Biochemist: The target is a colicin E3-like ribonuclease domain-containing protein from Pseudomonadota: MYKKDPEVQSHGHKQPPKFLPGFPDAKVVRGKTPYPGGKRKRWEMPDGKFLEWDYMHGEVEMYNKNGNHLGAFDPNKGEKVKNAKKDRNIKKYL

The starting binder is a nanobody, numbered sequentially along its chain: QVQLVESGGGLVQVGGSLRLSCVVSGSDFSRAVVGWYRQAPGKRREMVADIFSDDVLDYAGSVKGRFTISRDNAKKTSYLQMNNVKPEDTGVYYCRLQFRGTYWGQGTQVTVSS

Folding the sequences together gives this model.
């Protein structure tokens, strides 16, 4: 059988880390948002916000408690790296 | 080492205005998300407003148009301007800072009376 080339990926393959140095008090919660590999890994912040792993870019997408998108953040530095997208939300998957 | 100190709470009449301040020390304030949260007796703490490092704002629907969050990075201070206050705005208001952890102040009481 042919081995999969580890440098070539046909979809988002950046695996979520065990913990987020930029968000050390985030807690893993049950994932609910579908993606081709199952359910996106999700954390909940102490203030009620959610983070979801972006398998394509290796970032965390932040959502408020109502599911509205607040931007993308670097998981290690804890800094905002992309603006919120108005039409992105996880309201169906809270 | 991170400290948040709220001030400006007190008694305010319905329809009145009040300004809260939060002075932050021991953190990289300019990179942080700064927010105001509130807790009324017998209720859960709820988000009121957040201001992001790029000055993007997010408000709870119940306060939009009446409250304004702002920040002064030079003074490491966030403000919450509360206008046209209502009885349901009564509660303890907490400053919150998020940058490599979540940090809370001790809270300042706001009481709205007729």
């Amino acid at each position: 059988m042919y081995k999969k080339d580890p440098e070539v990926q046909s979809h988002g393959h950046k695996q979520p880390p065990k913990f987020l140095p930029g968000f050390p008090d985030a807690k893993v919660v049950r994932g609910k948002t579908p993606y081709p590999g199952g359910k996106r890994k999700r954390w909940e912040m102490p203030d009620g916000k959610f983070l979801e792993w972006d398998y394509m870019h290796g970032e965390v997408e932040m959502y408020n408690k109502n599911g509205n998108h607040l931007g993308a953040f670097d998981p290690n530095k804890g800094e905002k790296v992309k603006n919120a997208k108005k039409d992105r939300n996880i309201k169906k998957y809270l | 080492q991170v400290q948040l100190v709220e001030s400006g709470g007190g008694l305010v009449q319905v329809g009145g205005s009040l300004r809260l301040s939060c002075v932050v020390s021991g953190s990289d304030f300019s990179r942080a998300v700064v927010g105001w949260y509130r807790q009324a007796p017998g209720k859960r703490r709820e988000m009121v407003a957040d201001i992001f490092s790029d000055d993007v704002l997010d408000y709870a629907g119940s306060v939009k148009g009446r409250f304004t969050i702002s920040r002064d990075n030079a003074k490491k201070t966030s403000y919450l301007q509360m206008n046209n206050v209502k009885p349901e705005d009564t509660g303890v208001y907490y400053c919150r800072l998020q940058f490599r952890g979540t940090y809370w102040g001790q809270g300042t009481q706001v009481t709205v009376s007729s």

Where do they meet?

Structural biologist: Every structure and every verdict on binding here comes from computation, not experiment. The site combines hydrophobic strand residues with charged loops. Binder Phe52, in CDR2, rests on target Met62, Leu70 and Phe73. Around it, binder Arg31, Asp50, Asp54 and Arg96 form salt bridges with target Glu79, Lys49, Lys80 and Asp47, respectively.

Biochemist: What do D50R and R96N do in the first round?

Structural biologist: They bring a large predicted loss. Binder Asp50 in CDR2 and Arg96 in CDR3 normally pair with target Lys49 and Asp47, and the variant has no reliable pose. Reversing one charge and removing the other probably spoils that match, though their effects cannot be separated.

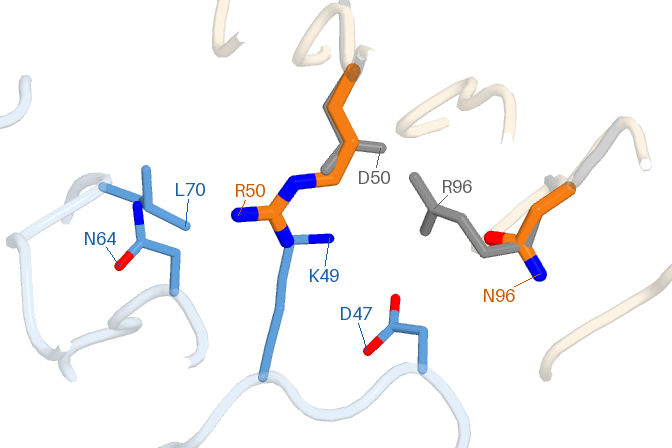
D50R and R96N are overlaid on the earlier pose near target Asp47 and Lys49, with old side chains gray, new ones orange and target residues blue. These views use one predicted model apiece and draw its polar contacts as dashes; the description keeps to bonds found in a majority of the models.

Biochemist: How about D54E with R100K?

Structural biologist: The modelled interaction gets much weaker. In the starting binder, Asp54 in CDR2 pairs with target Lys80, while Arg100 in CDR3 hydrogen-bonds to the backbone of target Lys77. Both charges survive, yet the variant cannot be placed with confidence, suggesting that side-chain geometry matters too.

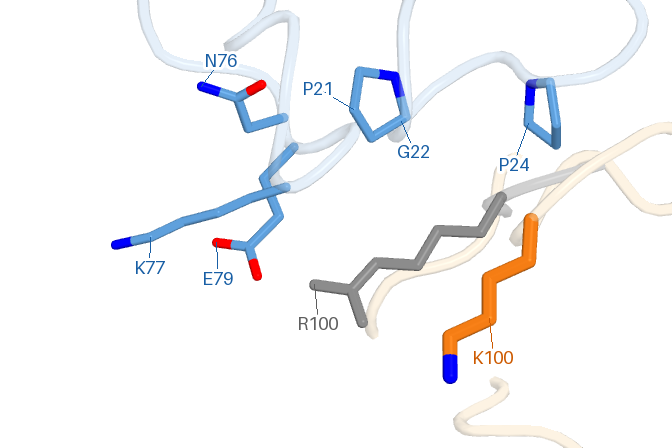
R100K is overlaid on the earlier pose near target Gly22, Lys77 and Glu79.

Biochemist: And V56L, in CDR2?

Structural biologist: That is a large predicted gain, and it becomes the current lead. Binder Val56 only grazes target Lys80, whereas leucine settles against target Leu70. Binder Val33 also picks up target Phe73. The longer side chain probably reaches hydrophobic surface that valine cannot.

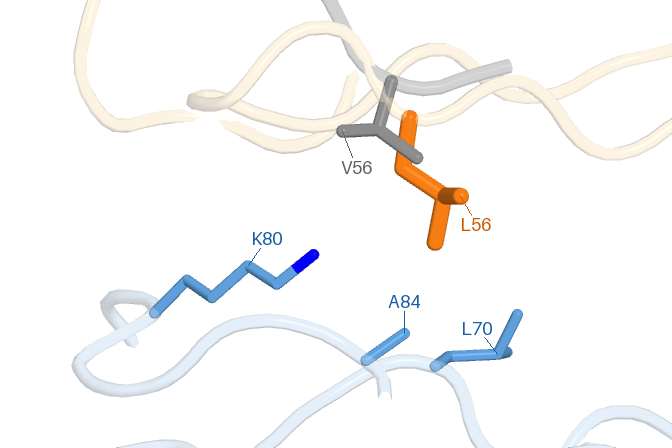
V56L is shown with target Leu70, Lys80 and Ala84.

Biochemist: What does S53Y do on that background?

Structural biologist: It is far inferior by the score. Binder Ser53 in CDR2 hardly meets target Lys80, and tyrosine leaves the pose uncertain. The ring may be too bulky for this loop, but the contacts do not settle it.

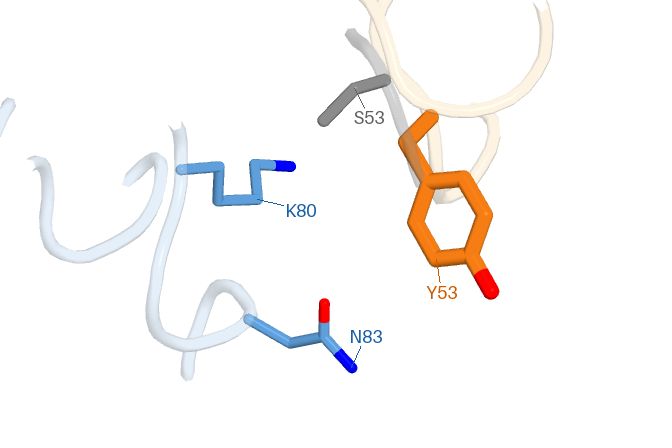
S53Y appears beside target Lys80 and Asn83.

Biochemist: What about S53A together with F99R?

Structural biologist: The pair is predicted to weaken binding greatly. Binder Ala53 makes no lasting contact, and position 99 in CDR3 trades packing against target Glu79 for a salt bridge to it. An exposed charge pair may not repay the lost packing, or alanine may disturb CDR2.

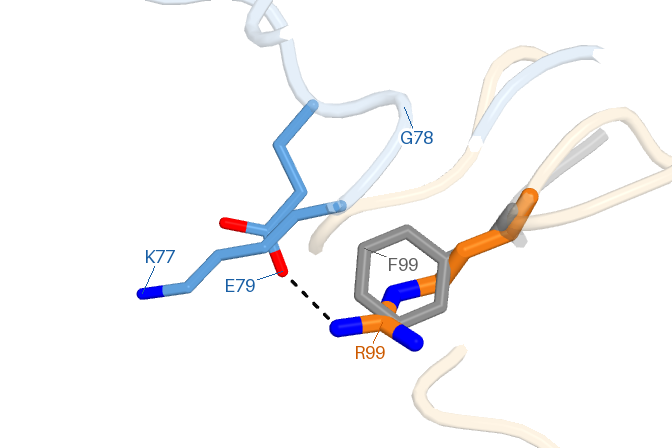
F99R is drawn with target Lys77, Gly78 and Glu79.

Biochemist: How does F52P fare?

Structural biologist: The predicted loss is large, with no dependable pose. Proline removes the ring covering target Met62, Leu70 and Phe73, and it also constrains the binder's backbone. Either could be responsible.

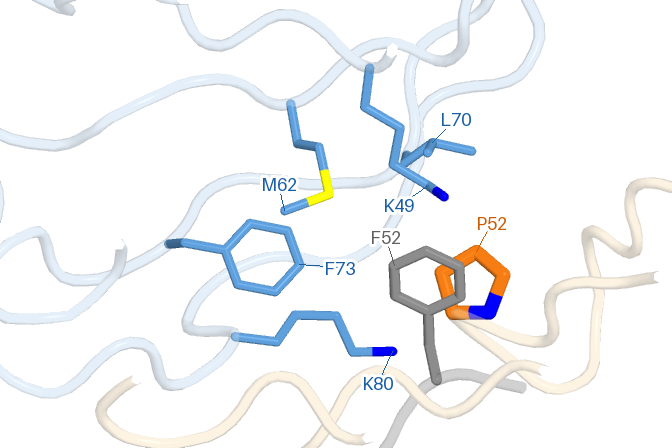
F52P is shown with target Met62, Leu70 and Phe73.

Biochemist: And D54Q?

Structural biologist: The modelled interaction gets far weaker. The packing and salt bridge with target Lys80 disappear, binder Gln54 finds no consistent partner, and the nanobody sits differently. This single mutation suggests that aspartate helps fix the binder's orientation.

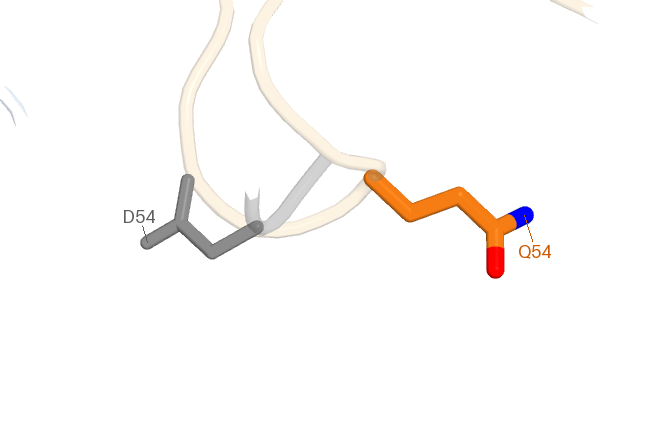
D54Q is shown with the old binder laid onto the new pose and no target residue near enough to draw.

Biochemist: What happens with R31L, in CDR1?

Structural biologist: It is superior by the score and joins V56L in the current lead. Leucine lies against target Glu79 in place of arginine's salt bridge, while binder Tyr37 loses a hydrogen bond to target Asp47. Those contacts do not readily explain the gain, though covering glutamate's carbon stem may cost less than stripping water from arginine.

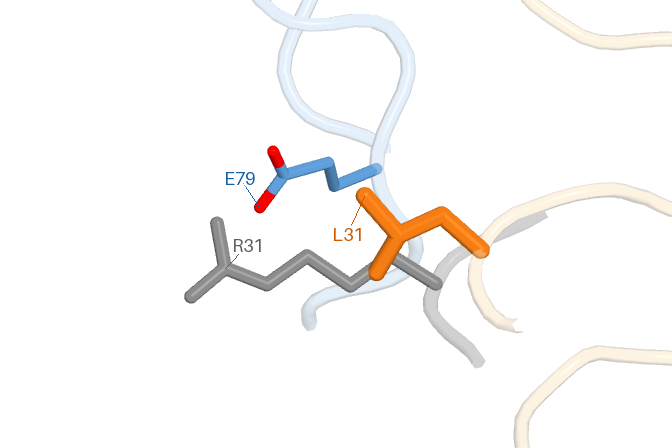
R31L appears beside target Glu79.

Biochemist: Next, D54N and T102N?

Structural biologist: They are predicted to weaken binding sharply, and no clear pose emerges. Binder Asn54 lacks the charge that complements target Lys80. In CDR3, the replaced Thr102 hydrogen-bonds to target Asp25 and touches target Pro46. Given D54Q, the missing charge is a plausible cause, but both mutations may contribute.

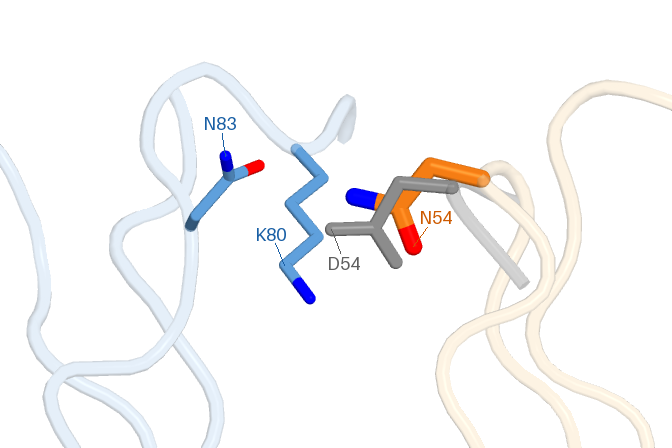
D54N is overlaid on the earlier pose near target Lys80 and Asn83.

Biochemist: What does F52I give?

Structural biologist: A large predicted loss, with the binder's placement unresolved. Isoleucine is hydrophobic too, but its branched shape probably cannot span target Met62, Leu70 and Phe73 as a flat ring does.

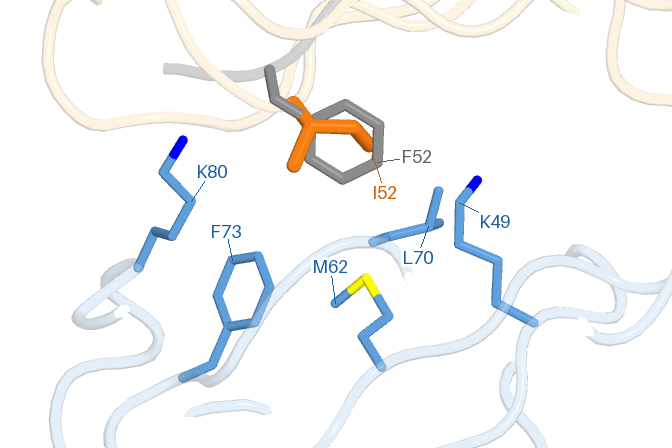
F52I is drawn with target Met62, Leu70 and Phe73.

Biochemist: How about D54S with Q98L?

Structural biologist: That variant is far inferior by the score and lacks a trustworthy pose. Serine gives up the charge facing target Lys80, while leucine replaces a CDR3 glutamine lying against target Phe23 and Met45. This round cannot apportion the loss.

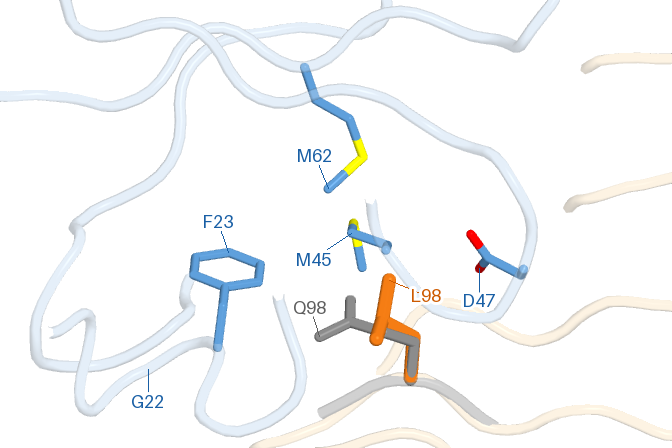
Q98L is overlaid on the earlier pose near target Phe23 and Met45.

Biochemist: And D54E with Q98S?

Structural biologist: The modelled interaction gets much weaker, and the pose is uncertain. Glutamate may carry its charge too far for target Lys80, and serine offers less surface to target Phe23 and Met45. Neither explanation is isolated here.

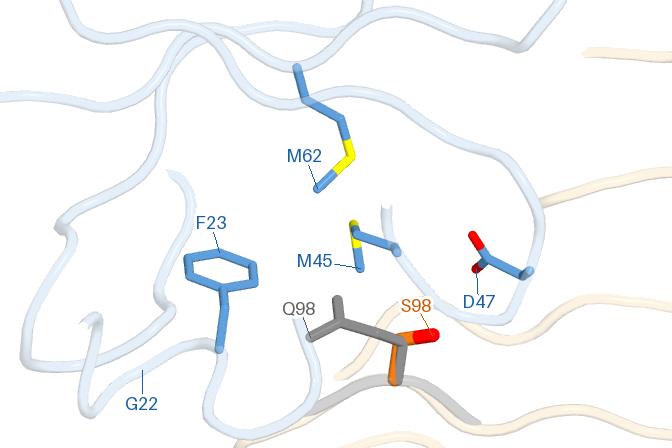
Q98S is overlaid on the earlier pose beside target Phe23 and Met45.

Biochemist: What of the neighbouring mutations S53N and D54K?

Structural biologist: Together they cause a large predicted loss, without a credible pose. Binder Ser53 has little contact to lose, but lysine at binder position 54 would face target Lys80, probably turning attraction into repulsion.

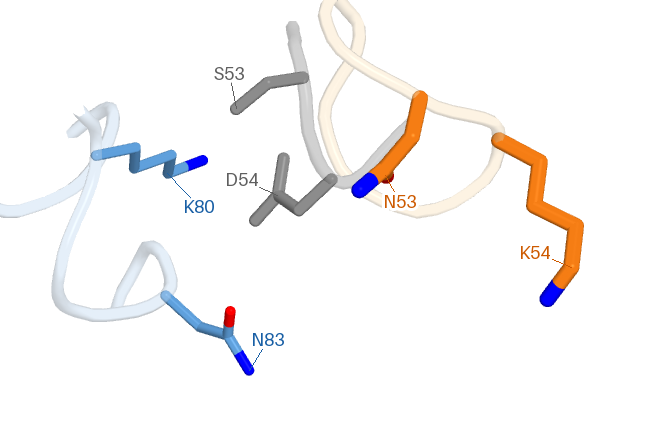
S53N and D54K are overlaid on the earlier pose near target Lys80 and Asn83.

Biochemist: How does F52W compare with the current lead?

Structural biologist: It is predicted to weaken binding severely, and it cannot be positioned reliably. Tryptophan keeps an aromatic ring but may be too large to fit against target Met62, Leu70 and Phe73. Alongside proline and isoleucine, it suggests that this patch selects for phenylalanine's particular shape.

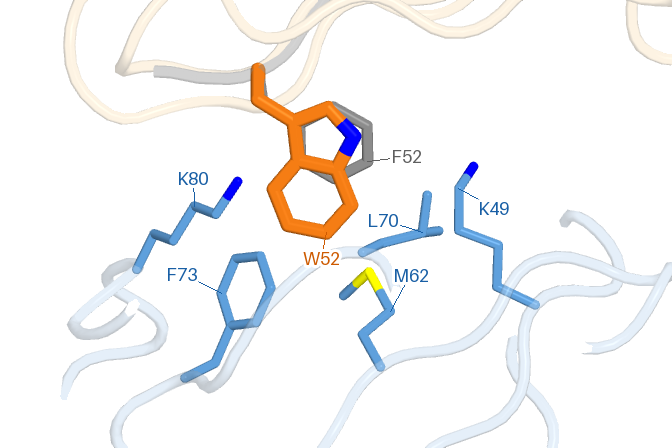
F52W is overlaid on the earlier pose near target Met62, Leu70 and Phe73.

Biochemist: And T102F?

Structural biologist: It is about level by the score and is not kept. Phenylalanine gives up the hydrogen bonds to target Asp25 and spreads over target Met45, Pro46 and Asp47. Among other shifts, binder Gln98 and Arg100 lose touch with target Phe23 and Gly22, respectively. The added packing seems to offset what is lost.

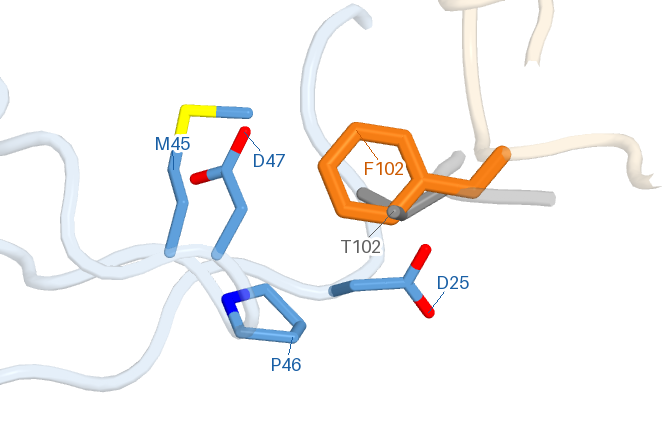
T102F is shown with target Asp25, Met45, Pro46 and Asp47.

Biochemist: What about V33I with Q98L?

Structural biologist: The modelled interaction gets stronger, and both enter the current lead. In CDR1, binder Ile33 keeps target Phe73 and adds target Met62, plausibly through its extra carbon. Binder Leu98 holds target Met45 but releases target Phe23.

Elsewhere, binder Tyr37 switches its hydrogen bond from target Lys49 to Asp47, and binder Asp58 gains packing against target Asn64. Against that, binder Arg100 leaves target Gly22, and binder Asp50 nears the like-charged target Asp47. Neither mutation earns the credit alone, but leucine is tolerated here, which points toward D54S in their earlier pairing.

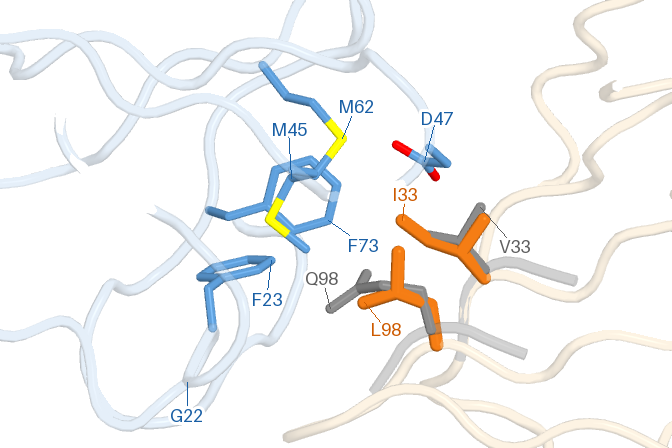
V33I and Q98L are drawn with target Phe23, Met45, Met62 and Phe73.

Biochemist: What does R100K do by itself?

Structural biologist: Predicted binding is essentially unchanged, so arginine stays. Lysine still lies against target Lys77 but lacks the hydrogen bond to its backbone and the salt bridge to target Glu79. Those bonds appear to add little overall. That casts suspicion on D54E in the second round, although the background differs.

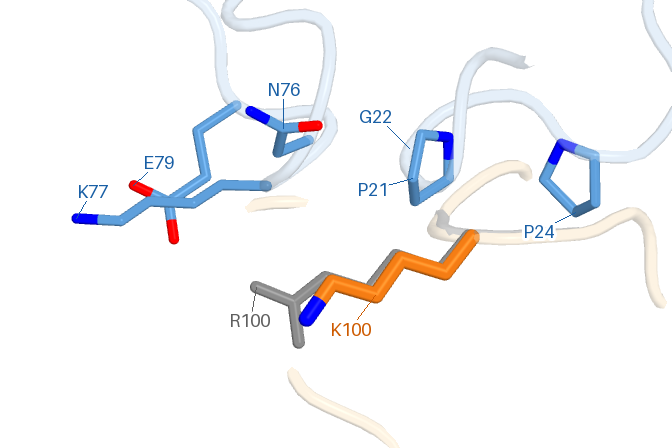
R100K appears with target Gly22, Lys77 and Glu79.

Biochemist: And F99L?

Structural biologist: There is no appreciable predicted gain or loss, and the current lead stands. Binder Phe99 rests against target Glu79, whereas leucine only skims target Lys77, Gly78 and Glu79. That packing therefore seems dispensable here, so its removal alone is an unlikely explanation for the S53A and F99R result.

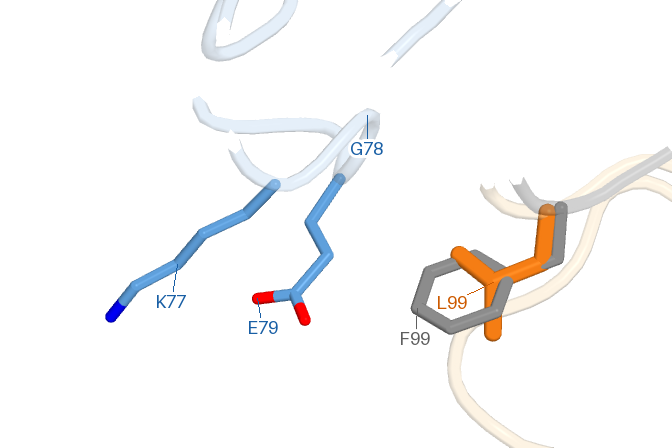
F99L is shown with target Lys77, Gly78 and Glu79.

Biochemist: How do D54A and G101D fare?

Structural biologist: They are far inferior by the score, with no convincing pose. Alanine cannot form the salt bridge to target Lys80. Binder Gly101 in CDR3 just brushes target Gly22, Pro24 and Asp25, so an aspartate there could repel that acid or strain the loop. Either mutation might account for the loss.

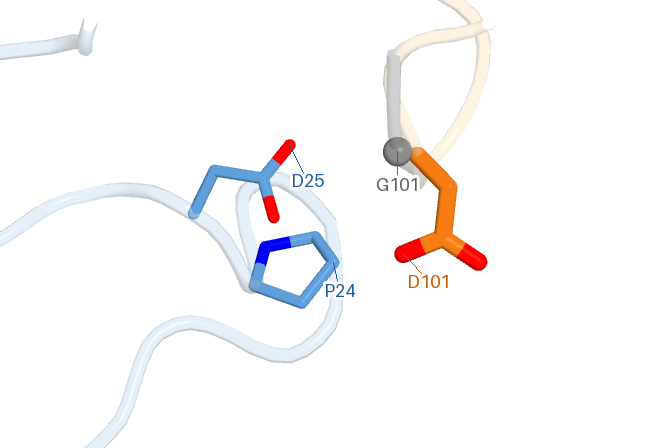
G101D is overlaid on the earlier pose near target Pro24 and Asp25.

Biochemist: Which design comes out best overall?

Structural biologist: The one carrying R31L, V33I, V56L and Q98L. It shows a large predicted gain over the start, and its interface is modelled with confidence.

Its sequence is: QVQLVESGGGLVQVGGSLRLSCVVSGSDFSLAIVGWYRQAPGKRREMVADIFSDDLLDYAGSVKGRFTISRDNAKKTSYLQMNNVKPEDTGVYYCRLLFRGTYWGQGTQVTVSS

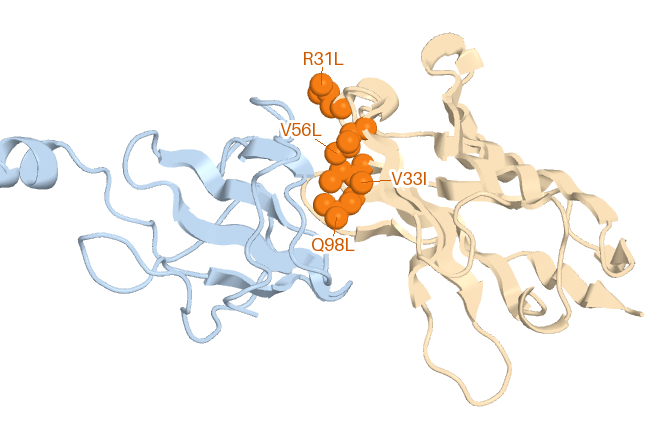
The whole final complex shows the target in pale blue and the binder in pale orange, with side chains that differ from the start as orange spheres.

Biochemist: So what does this target want from a binder?

Structural biologist: The predictions favor a closely fitted hydrophobic centre. Binder Phe52 covers target Met62, Leu70 and Phe73, and aliphatic side chains extend that cover: binder Leu56 on target Leu70 and Ala84, binder Ile33 on target Met62 and Phe73, and binder Leu98 on target Met45. The last two are supported only as a pair. Leucine is also preferred to arginine at binder position 31, beside target Glu79.

Around that centre, they favor matched charges, most clearly binder Asp54 against target Lys80. Every variant replacing it suffers a large predicted loss, although only D54Q tests it alone. Binder Asp50 and Arg96, tested together, also look worth keeping opposite target Lys49 and Asp47.

CDR3 allows some latitude, accepting leucine at 99, lysine at 100 or phenylalanine at 102. The changes to avoid, on these predictions, are reshaping binder Phe52, putting a bulky ring at binder position 53, and removing or reversing the charges that face target Asp47, Lys49 and Lys80.